Nanobody design against a Bacteroidota DNA repair protein

The nanobody covered a mixed surface on its target, a DNA repair protein from Bacteroidota: a lysine-bearing helix on one side, a partly hydrophobic stretch of loop and strand in the middle, and polar residues and the end of the chain beyond. All structures and outcomes here were computed, with predicted interface scores standing in for measured affinities. Residues are numbered sequentially along each chain, not by an antibody scheme.

Target sequence: MDTQSKNIVSNKVAEIVLCYRPKVKLSQVPKITSSKEAYDVLLENWDKSKLQFVEQFKVMLLNRSNRVLGVVDVSTGGTSGTVADPKIIFAAAVKSNSSGMILVHNHPSGNRFPSNADNNLTERMVKLGKLMELPVLDHIIVTSESYYSYADEGGL

Starting nanobody: EVQLVESGGGLVQAGGSLRLSCAASGRTFSVDYMGWFRQAPGKERTFVARINVKTGREYYADSVKGRFTISRDNAKNTVYLQMNSLKPEDTAIYYCAAKEISLEEPIKDYWGQGTQVTVSS

Backbone model:
């Protein structure tokens, strides 16, 4: 057994730097105050080859003026449920200095209606968003021809 | 517990304006969102507008964006819906709603009794 090769200790540590590097002026990014506006931005920026092929979970990050700071790919591929790691979502939101978010995923089948797993994820993220002071504004399920908005349907 | 009372409904001509009010009472400090839904005869209740009562962030149904404005008076625990450029299709019962997000319990919804808005052509 060779325990000495596994016990190397160093006094050097990683430097962690927090920064956000936007590509465009804030005045030139979309402003979102309705589900339709969000859907239009999402559809224009979605890889169309994936929309009917694989489930993807994303988060749209907003500033206090409802301008889109970015859309973050959280996960690709799923089984019977929507799985999104809150640590990834909140890391992106904090790093971009967001003040709110829209949860997003597609249903490749074209069925825009939420599953029980989608509902459970939404409730969990709404509660976490309240704690983090990064509220969930909406959750949008995207298909190639339609969308479902939790906010529009009273579920959020 | 939260109680909601709407006022300001009525009959108005197309193109006209109306302002709805919703006064909240009870445990209002627990409320996170207030807003408006509407139900036309024979139709399902649909979203109109909501405001995060702590941040002031507004969110609208696409059909009313640009015509309706939601606002809140923090001192009065009252939310307003300013409805401009009214159309006959805006005719509905308008319900005030409030949402309480609790970490320990299911999210709670509170509803008012509704106020009738009728837009004549």
């Amino acid at each position: 057994m060779d325990t000495q090769s596994k016990n190397i200790v160093s006094n050097k540590v990683a430097e962690i730097v927090l920064c956000y590097r936007p590509k465009v002026k804030l005045s030139q990014v979309p402003k979102i105050t309705s589900s339709k506006e969000a859907y239009d931005v999402l559809l224009e920026n979605w890889d169309k080859s994936k929309l009917q092929f694989v489930e993807q979970f994303k988060v749209m990050l907003l500033n206090r003026s409802n301008r889109v700071l970015g859309v973050v790919d959280v996960s690709t591929g799923g089984t019977s449920g929507t799985v999104a790691d809150p640590k990834i979502i909140f890391a992106a939101a904090v790093k971009s200095n967001s003040s709110g978010m829209i949860l997003v995923h597609n249903h490749p089948s074209g069925n825009r209606f939420p599953s029980n797993a989608d509902n459970n994820l939404t409730e969990r993220m709404v509660k976490l968003g309240k704690l983090m002071e990064l509220p969930v504004l909406d959750h949008i399920i995207v298909t190639s021809e339609s969308y479902y908005s939790y906010a529009d349907e009273g579920g959020l | 517990e939260v109680q909601l009372v709407e006022s300001g409904g009525g009959l108005v001509q197309a193109g006209g304006s109306l302002r709805l009010s919703c006064a909240a009472s009870g445990r209002t400090f627990s409320v996170d969102y207030m807003g408006w839904f509407r139900q036309a005869p024979g139709k399902e209740r649909t979203f109109v507008a909501r405001i995060n009562v702590k941040t002031g962030r507004e969110y609208y149904a696409d059909s009313v964006k640009g015509r309706f404005t939601i606002s809140r008076d923090n001192a009065k625990n009252t939310v307003y819906l300013q409805m401009n450029s009214l159309k006959p299709e805006d005719t509905a019962i308008y319900y005030c709603a409030a949402k309480e997000i609790s970490l320990e319990e299911p999210i709670k919804d509170y509803w008012g009794q509704g106020t009738q808005v009728t837009v004549s052509s």

In the starting model, the binder's CDR3 lay along the target helix from Glu123 to Leu131, where Asp32 of CDR1 paired with target Lys130. CDR2 reached target Leu137 and Asp138, and the framework touched target Thr33, Glu37 and Ala151. Each variant was built on, and compared with, the best design so far.

N52Y, in CDR2, was superior by the score. The asparagine had only grazed target Pro135, whereas the tyrosine packed against Pro135 and Leu137, so a broad ring probably suited this nonpolar patch. Binder Lys54 also exchanged an unfavorable approach to target Lys130 for a salt bridge with Glu133. The replacement was carried forward.

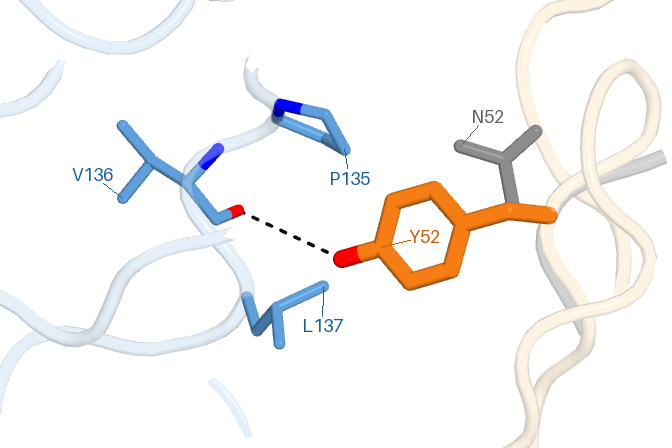
N52Y beside target Pro135, Val136 and Leu137, with the old side chain gray, the new one orange and target residues blue. Each close-up shows one of several predicted models, with close polar atoms joined by dashes; the discussion ignores those that don't recur across predictions.

D32Q in CDR1 with L103R in CDR3 was far inferior by the score. Binder Asp32 had formed the salt bridge with target Lys130, and Leu103 had rested on target Lys127 and Leu131. The variant could not be placed reliably, so its contacts were unknown. Removing an acid and adding a positive charge beside two lysines could both have hurt.

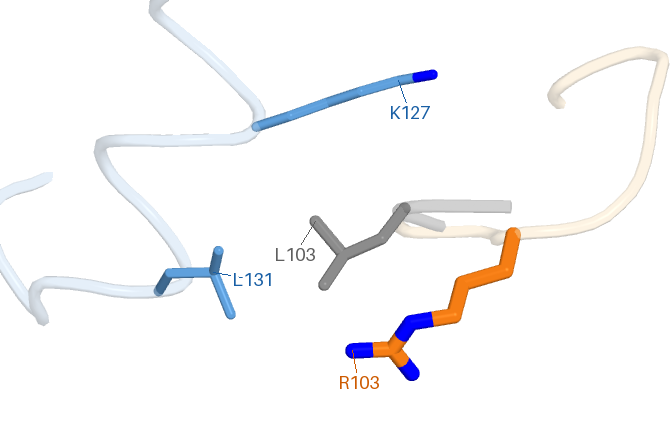
L103R near target Lys127 and Leu131, with the variant laid onto the earlier design's pose.

Combining D32I with I107P in CDR3 gave an inferior score. The binder adopted a different pose: position 32 left target Lys130 for Leu156, and position 107 left Glu123 and Val126 for Pro135. Both had been holds on the helix, and losing them together may have let the binder move.

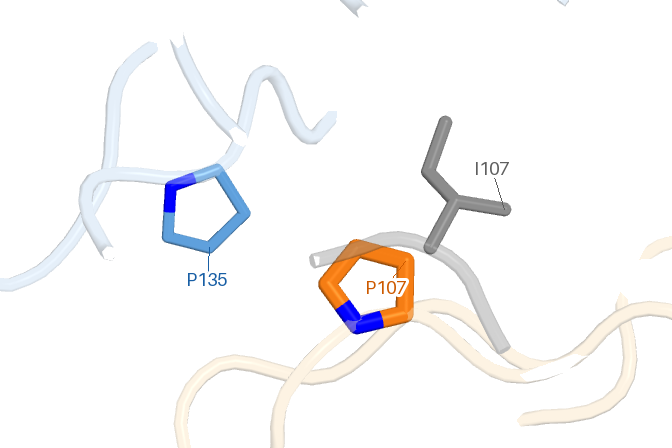
I107P and target Pro135, with the old binder laid onto the new pose.

The CDR2 pair R50Q and Y59N scored as far inferior. Binder Arg50 had hydrogen-bonded to the backbone of target Leu137 and Leu156. Tyr59 had packed against target Thr33, Ser34, Asp138 and Ala151, with hydrogen bonds to Asp138 and the Ser35 backbone. The smaller amides made only glancing contacts, apparently lacking the reach to replace these interactions.

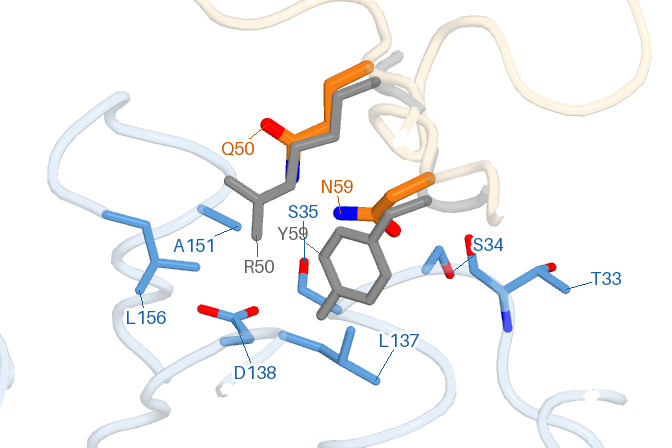
Y59N and R50Q among target Thr33, Ser34, Ser35, Leu137, Asp138, Ala151 and Leu156.

Y59N together with K99L in CDR3 was far inferior by the score as well. No dependable pose emerged. The variant gave up the tyrosine's contacts and altered a lysine that had lain against target Leu156, and the two effects could not be separated.

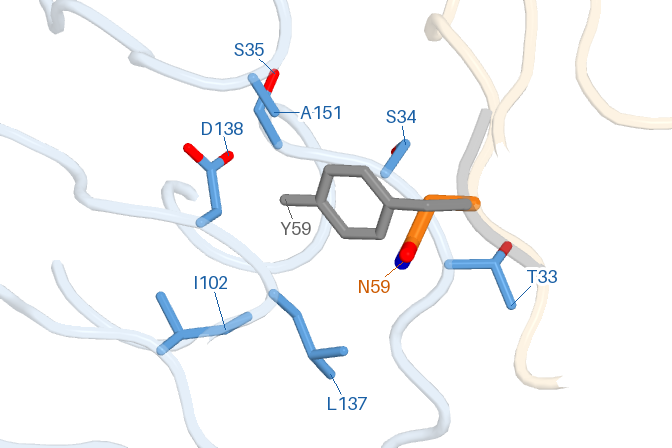
Y59N near target Thr33, Ser34, Ser35 and Asp138, with the variant laid onto the earlier design's pose.

With E58T in CDR2 and E104D in CDR3, the score was superior. Binder Glu58 had brushed target Thr33 and Asn66, the threonine brushed only Asn66, and neither acid at position 104 had a lasting target contact. Framework Asp62 gained a hydrogen bond to target Ser34, but the replaced residues' own contacts did not explain the gain. Both replacements were kept.

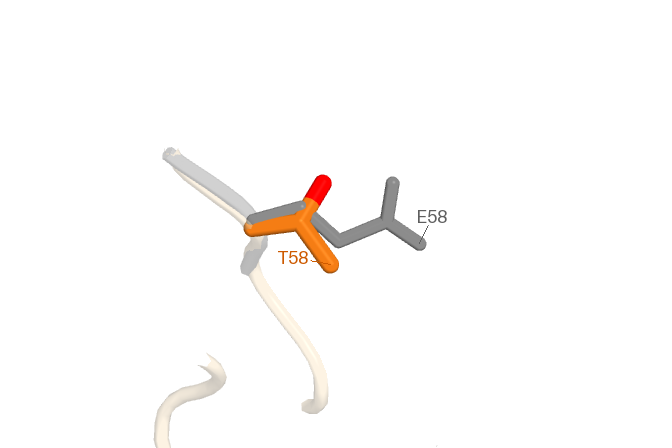
E58T, with no target residue close enough to be drawn.

R50F paired with Y59N was far inferior by the score. Phenylalanine cannot donate the arginine's hydrogen bonds and only skimmed target Ala151, while Asn59 again made marginal contacts. The losses spread to neighbors, with binder Tyr33 coming off target Leu156 and Phe47 off Ala151, suggesting that the middle of the interface had loosened.

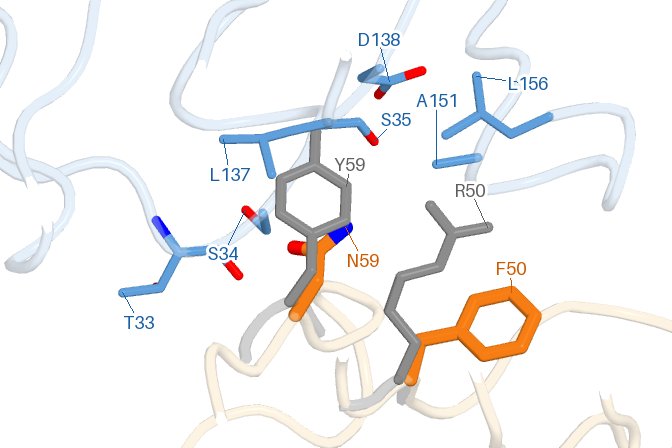
Y59N and R50F with target Thr33, Ser35, Leu137, Asp138, Ala151 and Leu156.

For T58I with P106K in CDR3, the score was inferior. The isoleucine, like the threonine, hardly met the target. The lysine formed a salt bridge with target Glu123, which the proline had only brushed, but binder Asp62 lost its bond to target Ser34. The proline may have helped shape CDR3; in any case, the added charge pair was not enough.

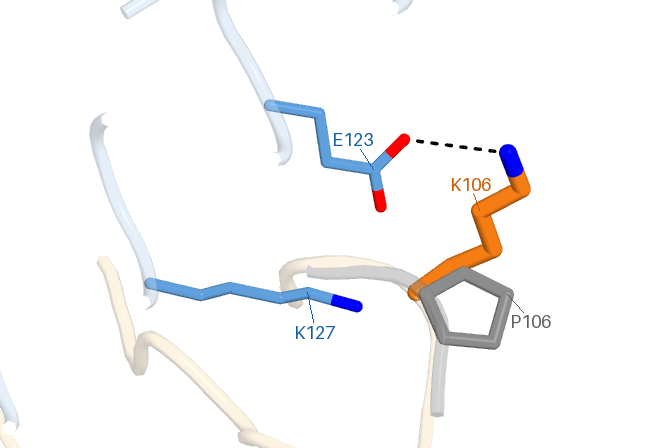
P106K beside target Glu123 and Lys127.

E100D alone, in CDR3, proved inferior by the score. The glutamate had no persistent target contact, and the shorter aspartate just reached target Lys130. Binder Tyr33 even gained a hydrogen bond to the target Leu156 backbone, so the contacts left the decline unexplained.

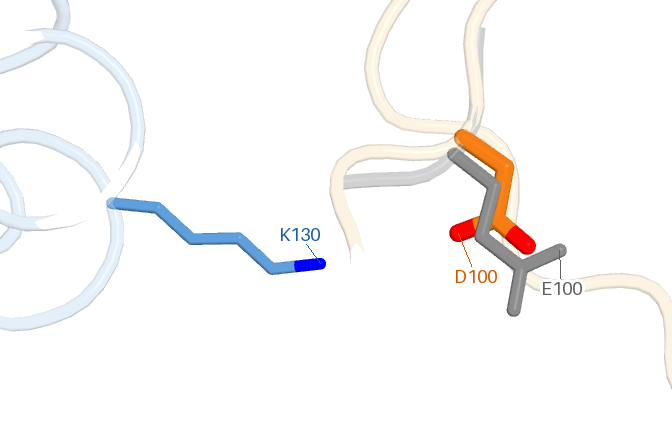
E100D near target Lys130.

The adjacent CDR1 replacements D32S and Y33R made a variant far inferior by the score. It had no trustworthy pose. Serine removed the charge that had paired with target Lys130, and arginine displaced a ring that had packed on target Leu156. A more positive CDR1 may have been a poor match for the nearby lysine.

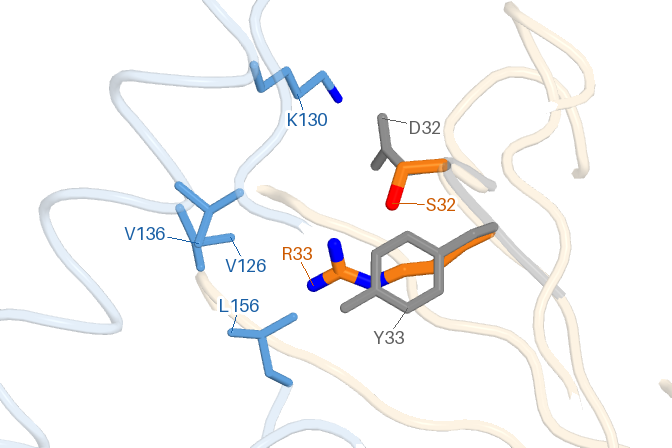
Y33R and D32S near target Val126, Lys130, Val136 and Leu156, with the variant laid onto the earlier design's pose.

R57L with Y59E, both in CDR2, came out far inferior by the score. Binder Arg57 had hydrogen-bonded to target Asn63, Asn66 and Ser99; leucine lost those bonds but packed against Arg64, Ser99 and Leu137. Glu59 gave up the tyrosine's contacts and sat close to target Asp138 and Asp152. Repulsion among these acids was a plausible cause, though it was not tested alone.

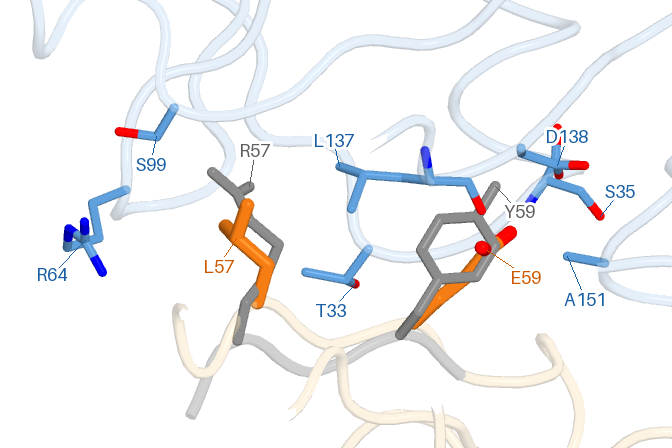
Y59E and R57L with target Thr33, Arg64, Ser99, Leu137, Asp138 and Ala151.

The variant with T55N and R57M in CDR2 was superior by the score. Binder Thr55 had only skirted target Arg64, while the asparagine hydrogen-bonded to the target Ser99 backbone, formerly a partner of Arg57. The flexible methionine lay against target Leu62, Arg64, Asn66, Ser99, Gly100 and Leu137. The pair seemed to divide the work, one supplying a polar bond and the other broad packing. Binder Tyr33 also traded its Leu156 contact for a bond to the target Val136 backbone. Both replacements were carried forward.

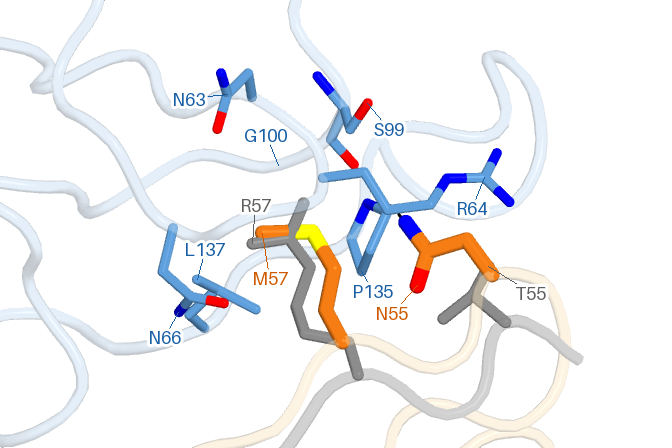
R57M and T55N among target Asn63, Arg64, Asn66, Ser99, Gly100 and Leu137.

Y33S with Y59R was about level by the score. The serine lost the tyrosine's bond to target Val136. Arg59 no longer bonded to target Ser35 or Asp138, but it packed against Thr33 and Leu137 and found hydrogen bonds to Asn66 and the Ile32 backbone. A long hydrogen-bond donor apparently could stand in for Tyr59. The best design so far stayed unchanged.

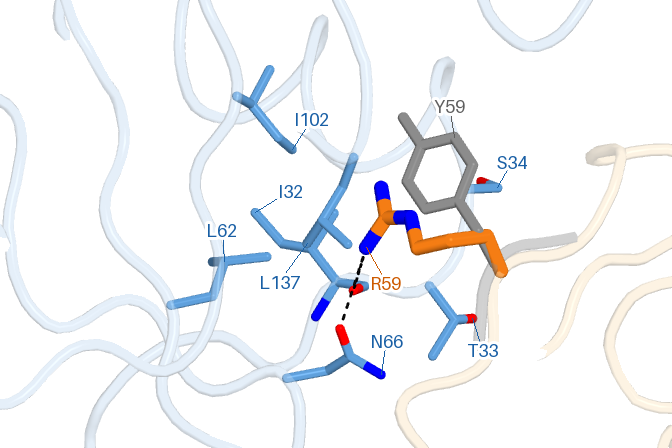
Y59R with target Ile32, Thr33, Ser34, Asn66 and Leu137.

By the score, Y33R with Y52R was far inferior. Arg33 kept the bond to the target Val136 backbone. Arg52 still touched target Pro135 but lost the tyrosine's packing and backbone bond at Leu137, and binder Asp32 and Arg50 each lost a contact. Two more positive charges close to Arg50 probably fitted this largely nonpolar stretch poorly.

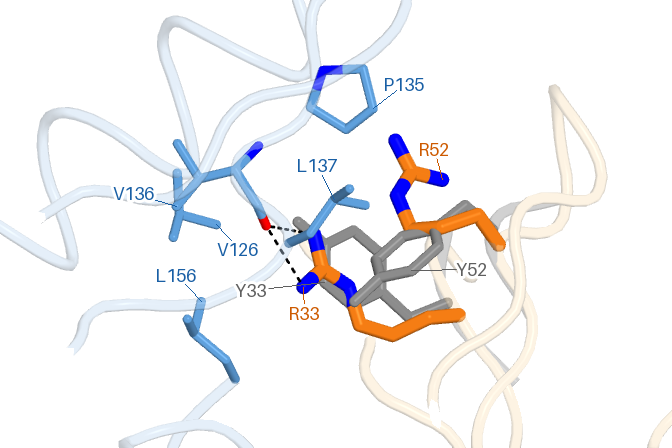
Y33R and Y52R near target Pro135, Val136, Leu137 and Leu156.

R50F combined with L103V scored as far inferior. Phe50 lost the arginine's bonds to target Leu137 and Leu156 and scarcely reached Gly154, while the shorter valine kept target Leu131 but lost Lys127. The pose shifted, binder Tyr33 and Asn55 lost their bonds to the target backbone, and binder Asp62 came close to the like-charged target Asp152.

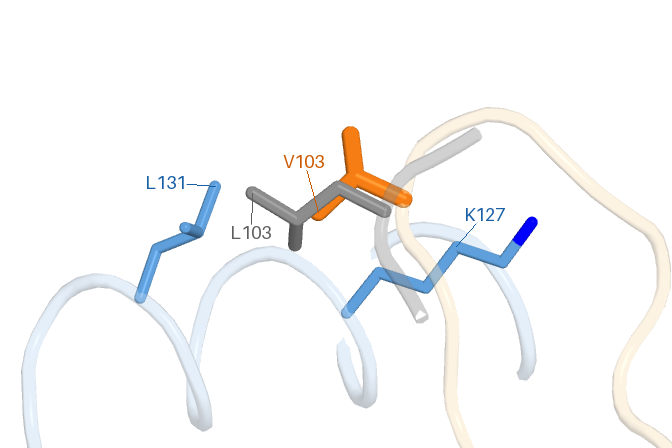
L103V beside target Lys127 and Leu131.

The best design overall carried N52Y, T55N, R57M, E58T and E104D. It was far superior to the start by the score, and its interface was predicted with confidence.

Final nanobody: EVQLVESGGGLVQAGGSLRLSCAASGRTFSVDYMGWFRQAPGKERTFVARIYVKNGMTYYADSVKGRFTISRDNAKNTVYLQMNSLKPEDTAIYYCAAKEISLDEPIKDYWGQGTQVTVSS

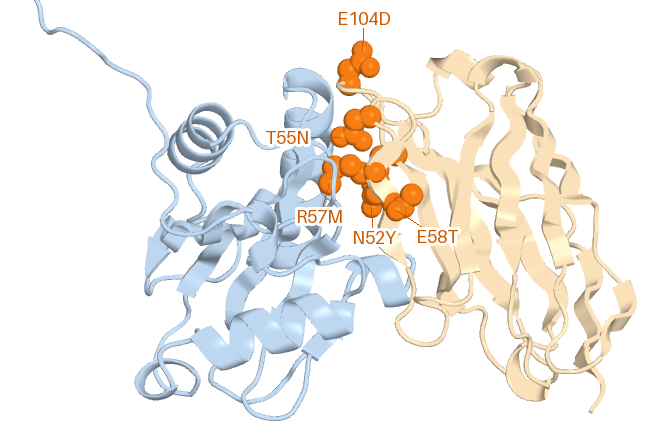
The final complex, with the target pale blue, the binder pale orange and the side chains that differ from the start as orange spheres.

The predictions favored a binder built around the target's Pro135 to Asp138 stretch. That meant an aromatic ring at binder position 52 over Pro135 and Leu137, an arginine at 50 bonding to exposed backbone, and a long hydrogen-bonding residue at 59, either tyrosine or, as seen alongside Ser33, arginine. Near target Ser99, they favored a small polar residue at 55 together with methionine at 57. On the helix, they favored an acid at 32 facing target Lys130, with hydrophobic side chains at 101, 103 and 107.

The predictions disfavored variants that removed Asp32 or Arg50, put asparagine or an acid at 59 near target Asp138, or added arginine at 33, 52 or 103. Those replacements all came in pairs, so their individual costs remained uncertain. The isolated E100D result also favored keeping Glu100, even though it had no stable contact with the target.